# Interface mutations in a minibinder against a DUF4362 protein

The target was the DUF4362 domain-containing protein from Bacillus weihaiensis.

Target sequence: MNENELSRGVSSDFIPSVEDIVDSHGDIRNLETFFTYLEKVSEKVPETIRVVKYTTEGAPIIHDLAYDGENHIISTIDSTRDEFGQGDISRAICKSIEKEEMVDRTDYSLSGCDVVEHDRLILVEWE

Starting binder sequence: QRYAVYVIEVEVDGKPYVAEFELPADASLREVLIEAIREMYKKYGNDRRFREVSRLLSEALREVR

Folding the sequences together gives this model.
């Protein structure tokens, strides 16, 4: 029984680039790129990544994380394609990415953001 | 195989976070909590409070044998 449900559901004209980290409801593409980014941050090397998460309705939420090579991560969240509100582009300056290991997963979160809405989960790494 | 509906609710800052899902009726509490976290992530993974929801559910999971 071959149903084509997984190839549809994108309600916007946005197409992630091949290098983007894409989280399709917990199914994460390019997770290794995220780990490389964490290494760059630990080494004080400037780097930028894009994390794309889809809402349950299929709208992309685009989260850019630009490490400046010093003390700050510039977080930009583009929600303009989310139909369930007046989506916007929100920007914050954050201090760190925190890793929290649990029995079933590892959570990665932004911390120390000057806009509190950016103090949130970036990704979940499932066991 | 008999299935049951499980409803798990966590409240953070006065807002309820709810997952409803099916598992076998003999599912362990551990299996229920793990599935609840996964369903919560699908539904609320873009919510700024999900970090705290996730933490609370993991504390419950840690208490289960």

All structures and binding effects described here were predicted by computation, and none was measured experimentally.

## The first helix and the adjoining loop

The first design carried Tyr41Gly, in the binder's first helix, and its modelled interaction was weaker than that of the starting sequence. Tyr41 had hydrogen-bonded to target Asp23 and rested against Gly26, Leu121, Val124 and Trp126. Glycine had no side chain to cover this largely hydrophobic surface, and the binder could no longer be placed reliably.

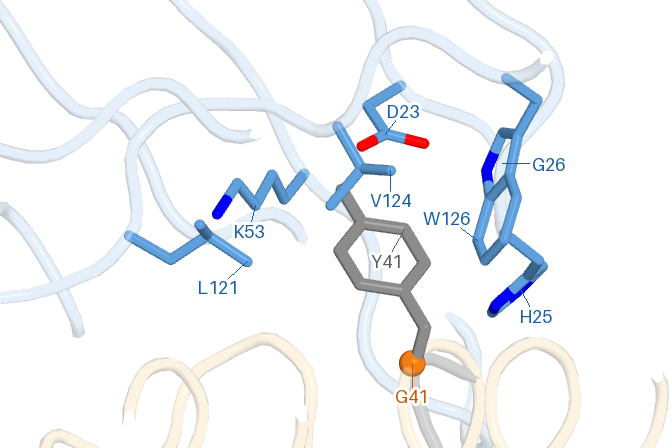
Tyr41Gly overlaid on the earlier pose near target Asp23, Leu121 and Trp126, with the old side chain gray, the new residue orange and target residues blue. These views use one predicted model apiece and draw its polar contacts as dashes; only those that persist from model to model count as bonds in the text.

Asn46Tyr, in the loop between the helices, made the modelled interaction much stronger. Asparagine had lain against target Lys53 and Ile61, whereas tyrosine met Tyr54, Thr55 and Ile61 and kept the backbone hydrogen bond to Arg120. The broad ring probably covered these target strands more fully. Elsewhere, binder Lys42 gained a backbone hydrogen bond to target His25, while binder Arg51 lost a salt bridge to target Glu98. This became the working design.

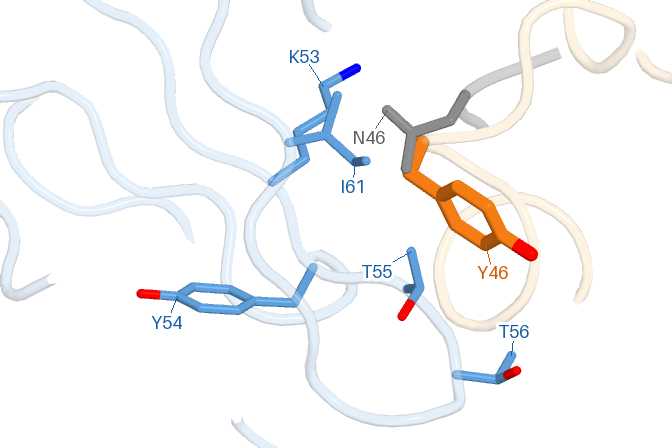
Asn46Tyr beside target Lys53, Tyr54, Thr55 and Ile61.

Together, Arg30Met in the first helix and Arg51Tyr in the second were expected to reduce affinity greatly. Position 30 lost only a marginal contact with target Val103. At position 51, a hydrogen bond to the backbone of target Asp119 gave way to one with Arg120 and added contact with Leu121. The more engaged position 51 was the likelier cause, although the mutations were not separated.

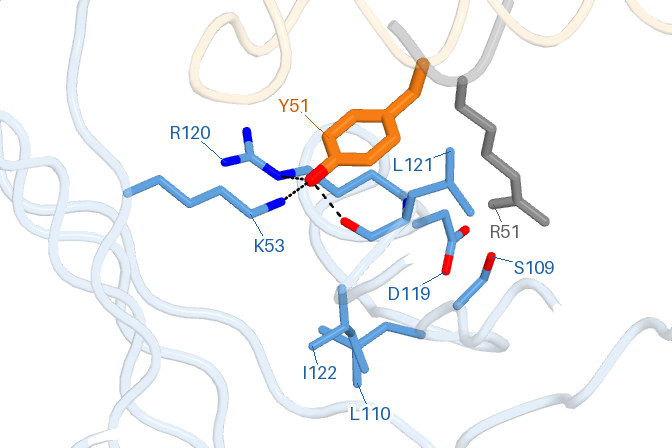
Arg51Tyr near target Asp119, Arg120 and Leu121.

The loop mutation Arg48Gln left predicted affinity essentially unchanged and was not kept. Both side chains lay against target Glu117, suggesting that this contact did not depend on a positive charge.

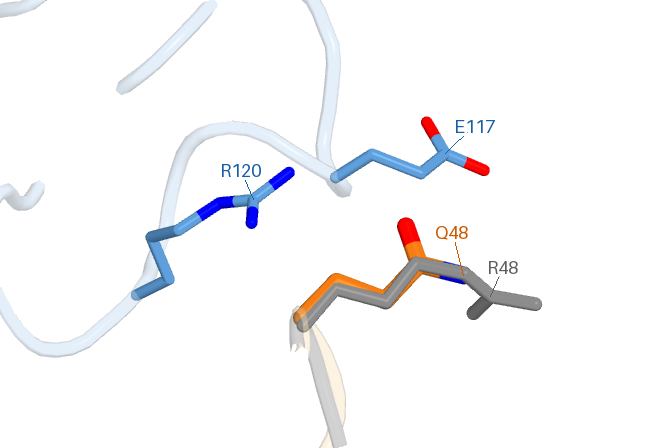
Arg48Gln with target Glu117 and Arg120.

## The binding faces of the two helices

With Arg51Glu, the modelled interaction became much weaker. Glutamate stayed against target Arg120 but exchanged the hydrogen bond to the Asp119 backbone for bonds to Ser109 and the Leu121 backbone. These did not compensate, perhaps because a negative charge was poorly suited to the neighbourhood of target Asp119.

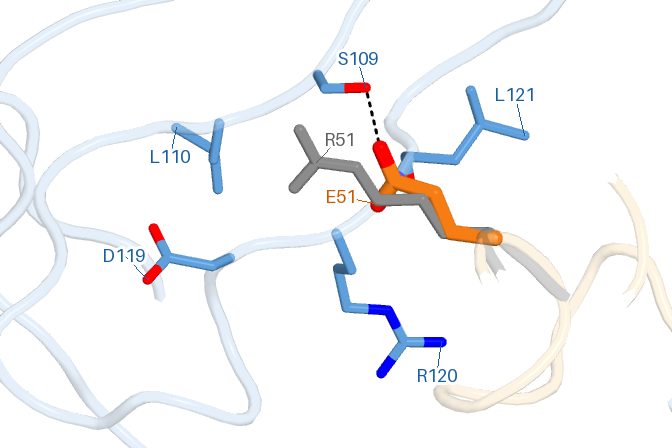
Arg51Glu among target Ser109, Asp119, Arg120 and Leu121.

Tyr41Lys was expected to reduce affinity sharply. No dependable binding arrangement emerged, so the lysine's contacts were uncertain. Although it could in principle have paired with target Asp23, a flexible, charged chain was probably a poor replacement for a ring against Leu121, Val124 and Trp126.

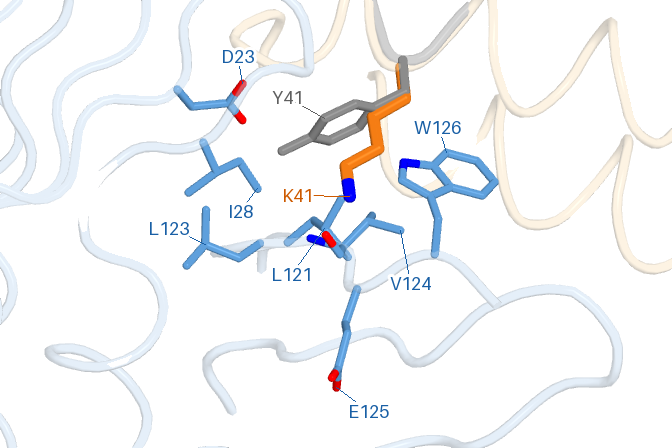
Tyr41Lys superimposed on the earlier pose, with target Asp23, Leu121, Val124 and Trp126.

At the next position, Lys42Arg made no appreciable difference to the modelled interaction and was set aside. Either residue touched target His25 and formed a backbone hydrogen bond to it, as suited an exchange between two long, basic side chains.

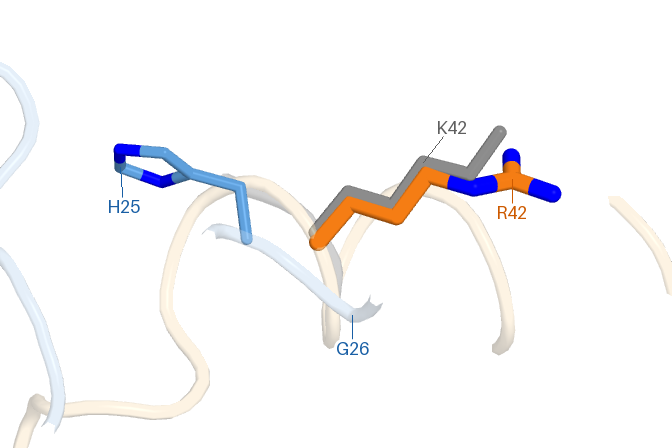
Lys42Arg next to target His25 and Gly26.

Pairing Ile34Leu in the first helix with Ser58Asp in the second strengthened the modelled interaction. Residue 34 moved its contact from target Asp104 to Val103. Where serine had hydrogen-bonded to target Arg105, aspartate formed a salt bridge and also touched Met102, though it approached the like-charged Asp107. Either the charge pair or the altered packing could have supplied the gain, and both mutations entered the working design.

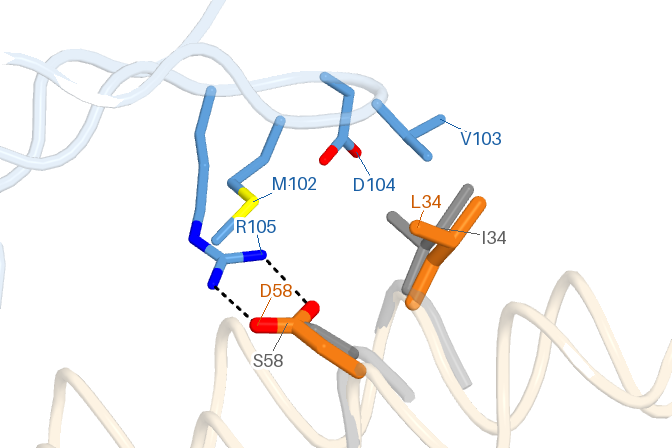
Ser58Asp and Ile34Leu along target Met102, Val103, Asp104 and Arg105.

Predicted affinity held steady with Arg65Tyr, at the binder's C-terminus. Neither residue made a persistent contact with the target, and the arginine was retained.

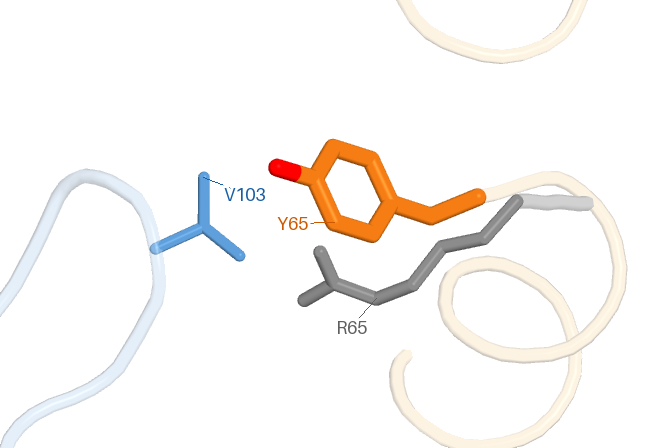
Arg65Tyr shown with target Val103.

A design combining Tyr41Phe and Arg48Gln had a much weaker modelled interaction. Phenylalanine still met target Leu121, Val124 and Trp126 and reached Arg105, but lost Gly26 and the hydrogen bond to Asp23. Binder Gln48 touched target Glu117 and Arg120. Since Arg48Gln alone had been neutral in the previous working design, the missing tyrosine hydroxyl was the probable cause.

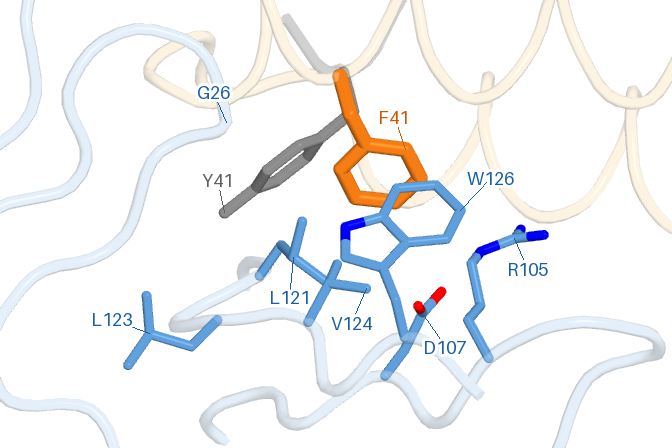
Tyr41Phe amid target Arg105, Leu121, Val124 and Trp126.

Ile37Leu, one helical turn before Tyr41, was expected to reduce affinity. Both isomers rested on target Arg105, so the contacts did not explain the loss. Moving the side chain's branch away from the backbone may have worsened its fit.

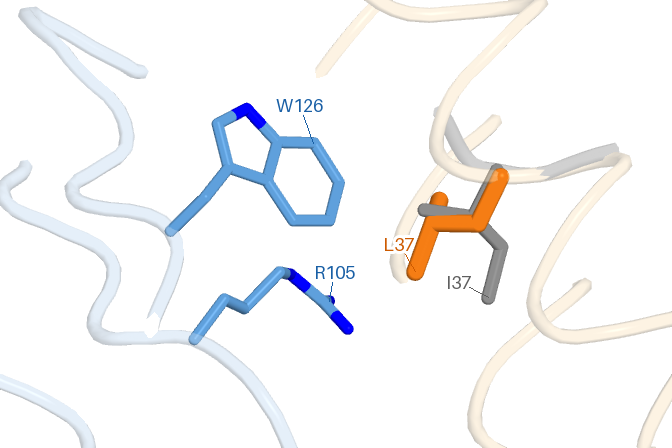
Ile37Leu facing target Arg105 and Trp126.

## The loop and its flanking helical contacts

The modelled interaction weakened greatly when Arg38Tyr, in the first helix, accompanied Tyr46Met. Arg38 had formed a salt bridge with target Asp104 and leaned on Trp126, while binder Tyr46 had covered target Lys53, Tyr54, Thr55 and Ile61. With the charge removed at one site and the ring at the other, the binder had no reliable placement, and the loss could not be apportioned.

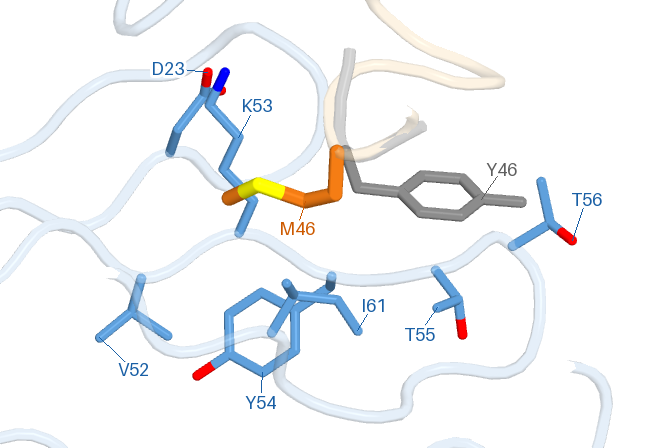
Tyr46Met overlaid on the earlier pose, near target Lys53, Tyr54, Thr55 and Ile61.

Asp47Gln was predicted to be neutral for affinity and was not adopted. This loop position only grazed target Arg120 with either side chain, so its charge apparently mattered little.

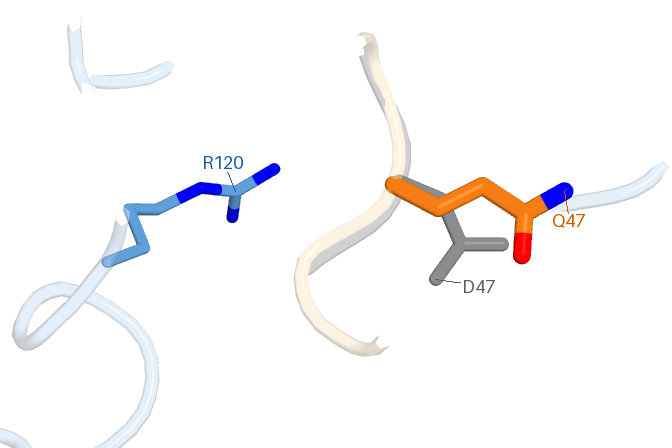
Asp47Gln alongside target Arg120.

Tyr41Leu with Arg51Ser was expected to reduce affinity substantially. Leucine lacked the ring and hydroxyl that had engaged target Trp126 and Asp23, and serine was far shorter than the arginine that had reached target Arg120. Either change could have contributed, and the complex was too uncertain to reveal new contacts.

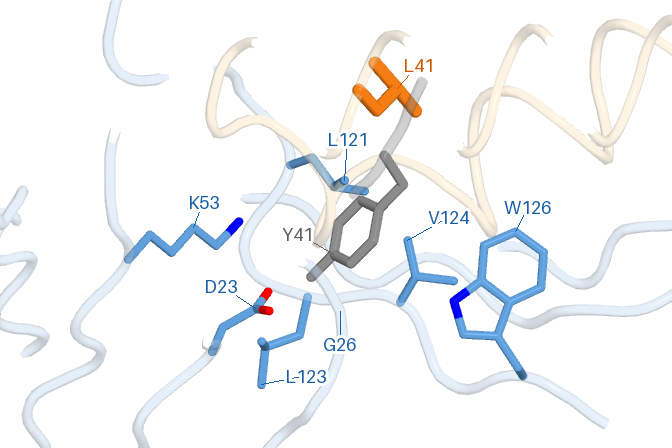
Tyr41Leu placed on the earlier pose, with target Asp23, Leu121, Val124 and Trp126.

A much weaker modelled interaction also followed from Arg38Ala with Arg51Met. The arginines had engaged target Asp104, Trp126 and Arg120, but neither replacement held a stable contact. The binder shifted, losing further contacts with target Val103, Tyr54 and Glu117, which suggested that one or both arginines had helped to orient it.

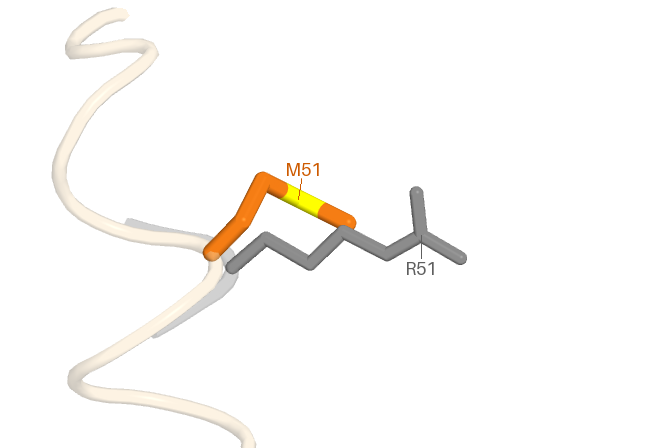
Arg51Met with the old binder laid onto the new pose and no target residue close enough to draw.

Lys43Gln, late in the first helix, left the modelled interaction about as it was. Both residues merely brushed target Thr56, and the mutation was not carried forward.

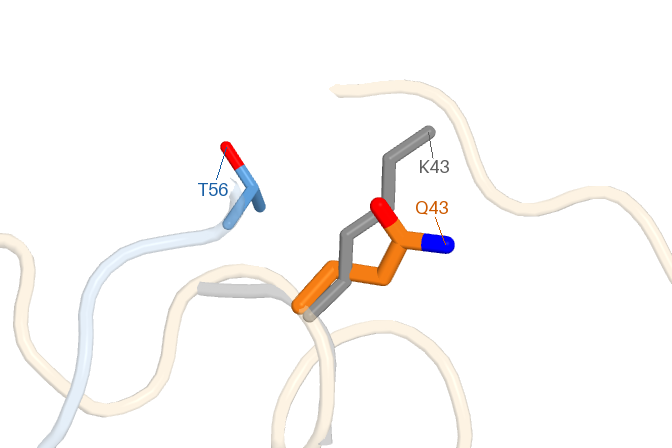
Lys43Gln near target Thr56.

On its own, Arg38Phe was expected to reduce affinity greatly. Arginine had offered both a charge for target Asp104 and a long side chain to lay against Trp126. Phenylalanine yielded no trustworthy binding geometry, implying that an aromatic ring could not fill this role despite the nearby tryptophan.

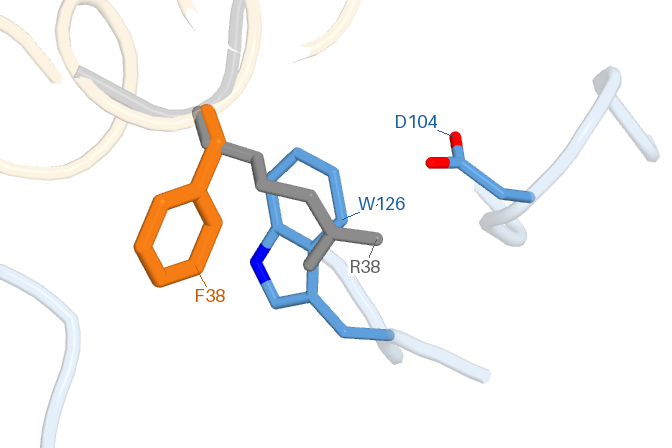
Arg38Phe superimposed on the earlier pose, beside target Asp104 and Trp126.

With Ile37Val, the modelled interaction became stronger, and the mutation was kept. Valine preserved the contact with target Arg105 and added Trp126. Like isoleucine but unlike leucine, it branches next to the backbone, and this shape in a smaller residue may have let the helices settle better. Binder Ser54 regained a backbone hydrogen bond to target Arg105, and binder Leu34 moved from target Val103 to Asp104. Binder Asp58 lost both its salt bridge and its unfavourable approach to target Asp107.

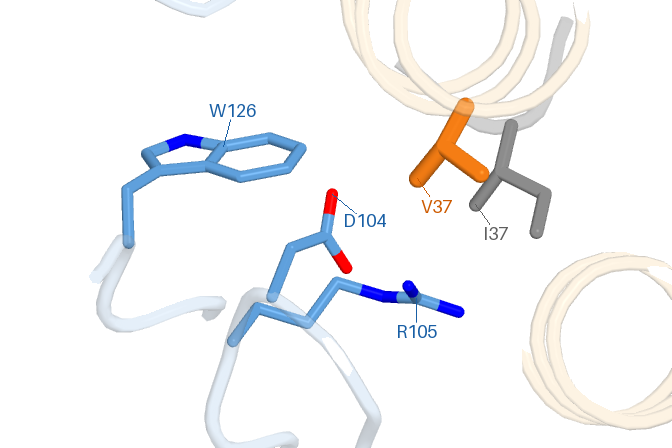
Ile37Val with target Asp104, Arg105 and Trp126.

## The interface as a whole

The best design carried Ile34Leu, Ile37Val, Asn46Tyr and Ser58Asp. Its interface was predicted with confidence, and its modelled interaction was much stronger than that of the starting binder.

Final binder sequence: QRYAVYVIEVEVDGKPYVAEFELPADASLREVLLEAVREMYKKYGYDRRFREVSRLLDEALREVR

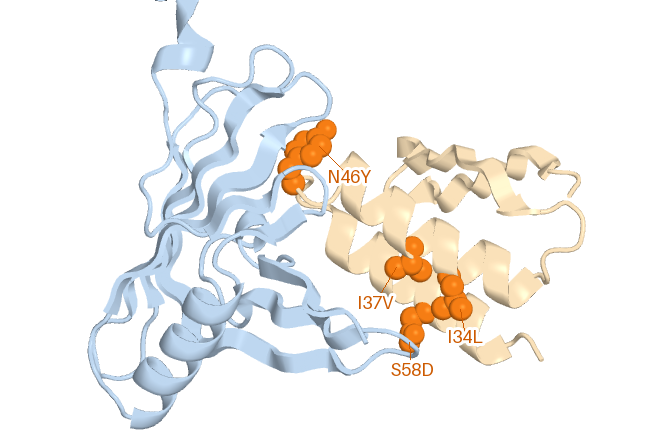
The final complex, with the target pale blue, the binder pale orange and side chains that differ from the start as orange spheres.

The predictions favoured an interface built around two binder tyrosines. Tyr41 supplied a ring for target Leu121, Val124 and Trp126 and a hydroxyl for Asp23, while Tyr46 covered the target strands around Tyr54 and Ile61. They also favoured a small, β-branched residue at position 37, and arginines at 38 and 51, facing target Trp126 and the Asp119–Arg120 loop respectively. Binder Leu34 and Asp58 were supported only as a pair, and in the final model Asp58 met target Met102 and the Val103 backbone without a salt bridge.

The changes to avoid, on these predictions, were replacing Tyr41, probably even with phenylalanine, and introducing leucine at 37, an aromatic ring at 38 or a negative charge at 51. Binder positions 42, 43, 47, 48 and 65 tolerated the mutations tried but offered no expected gain in affinity.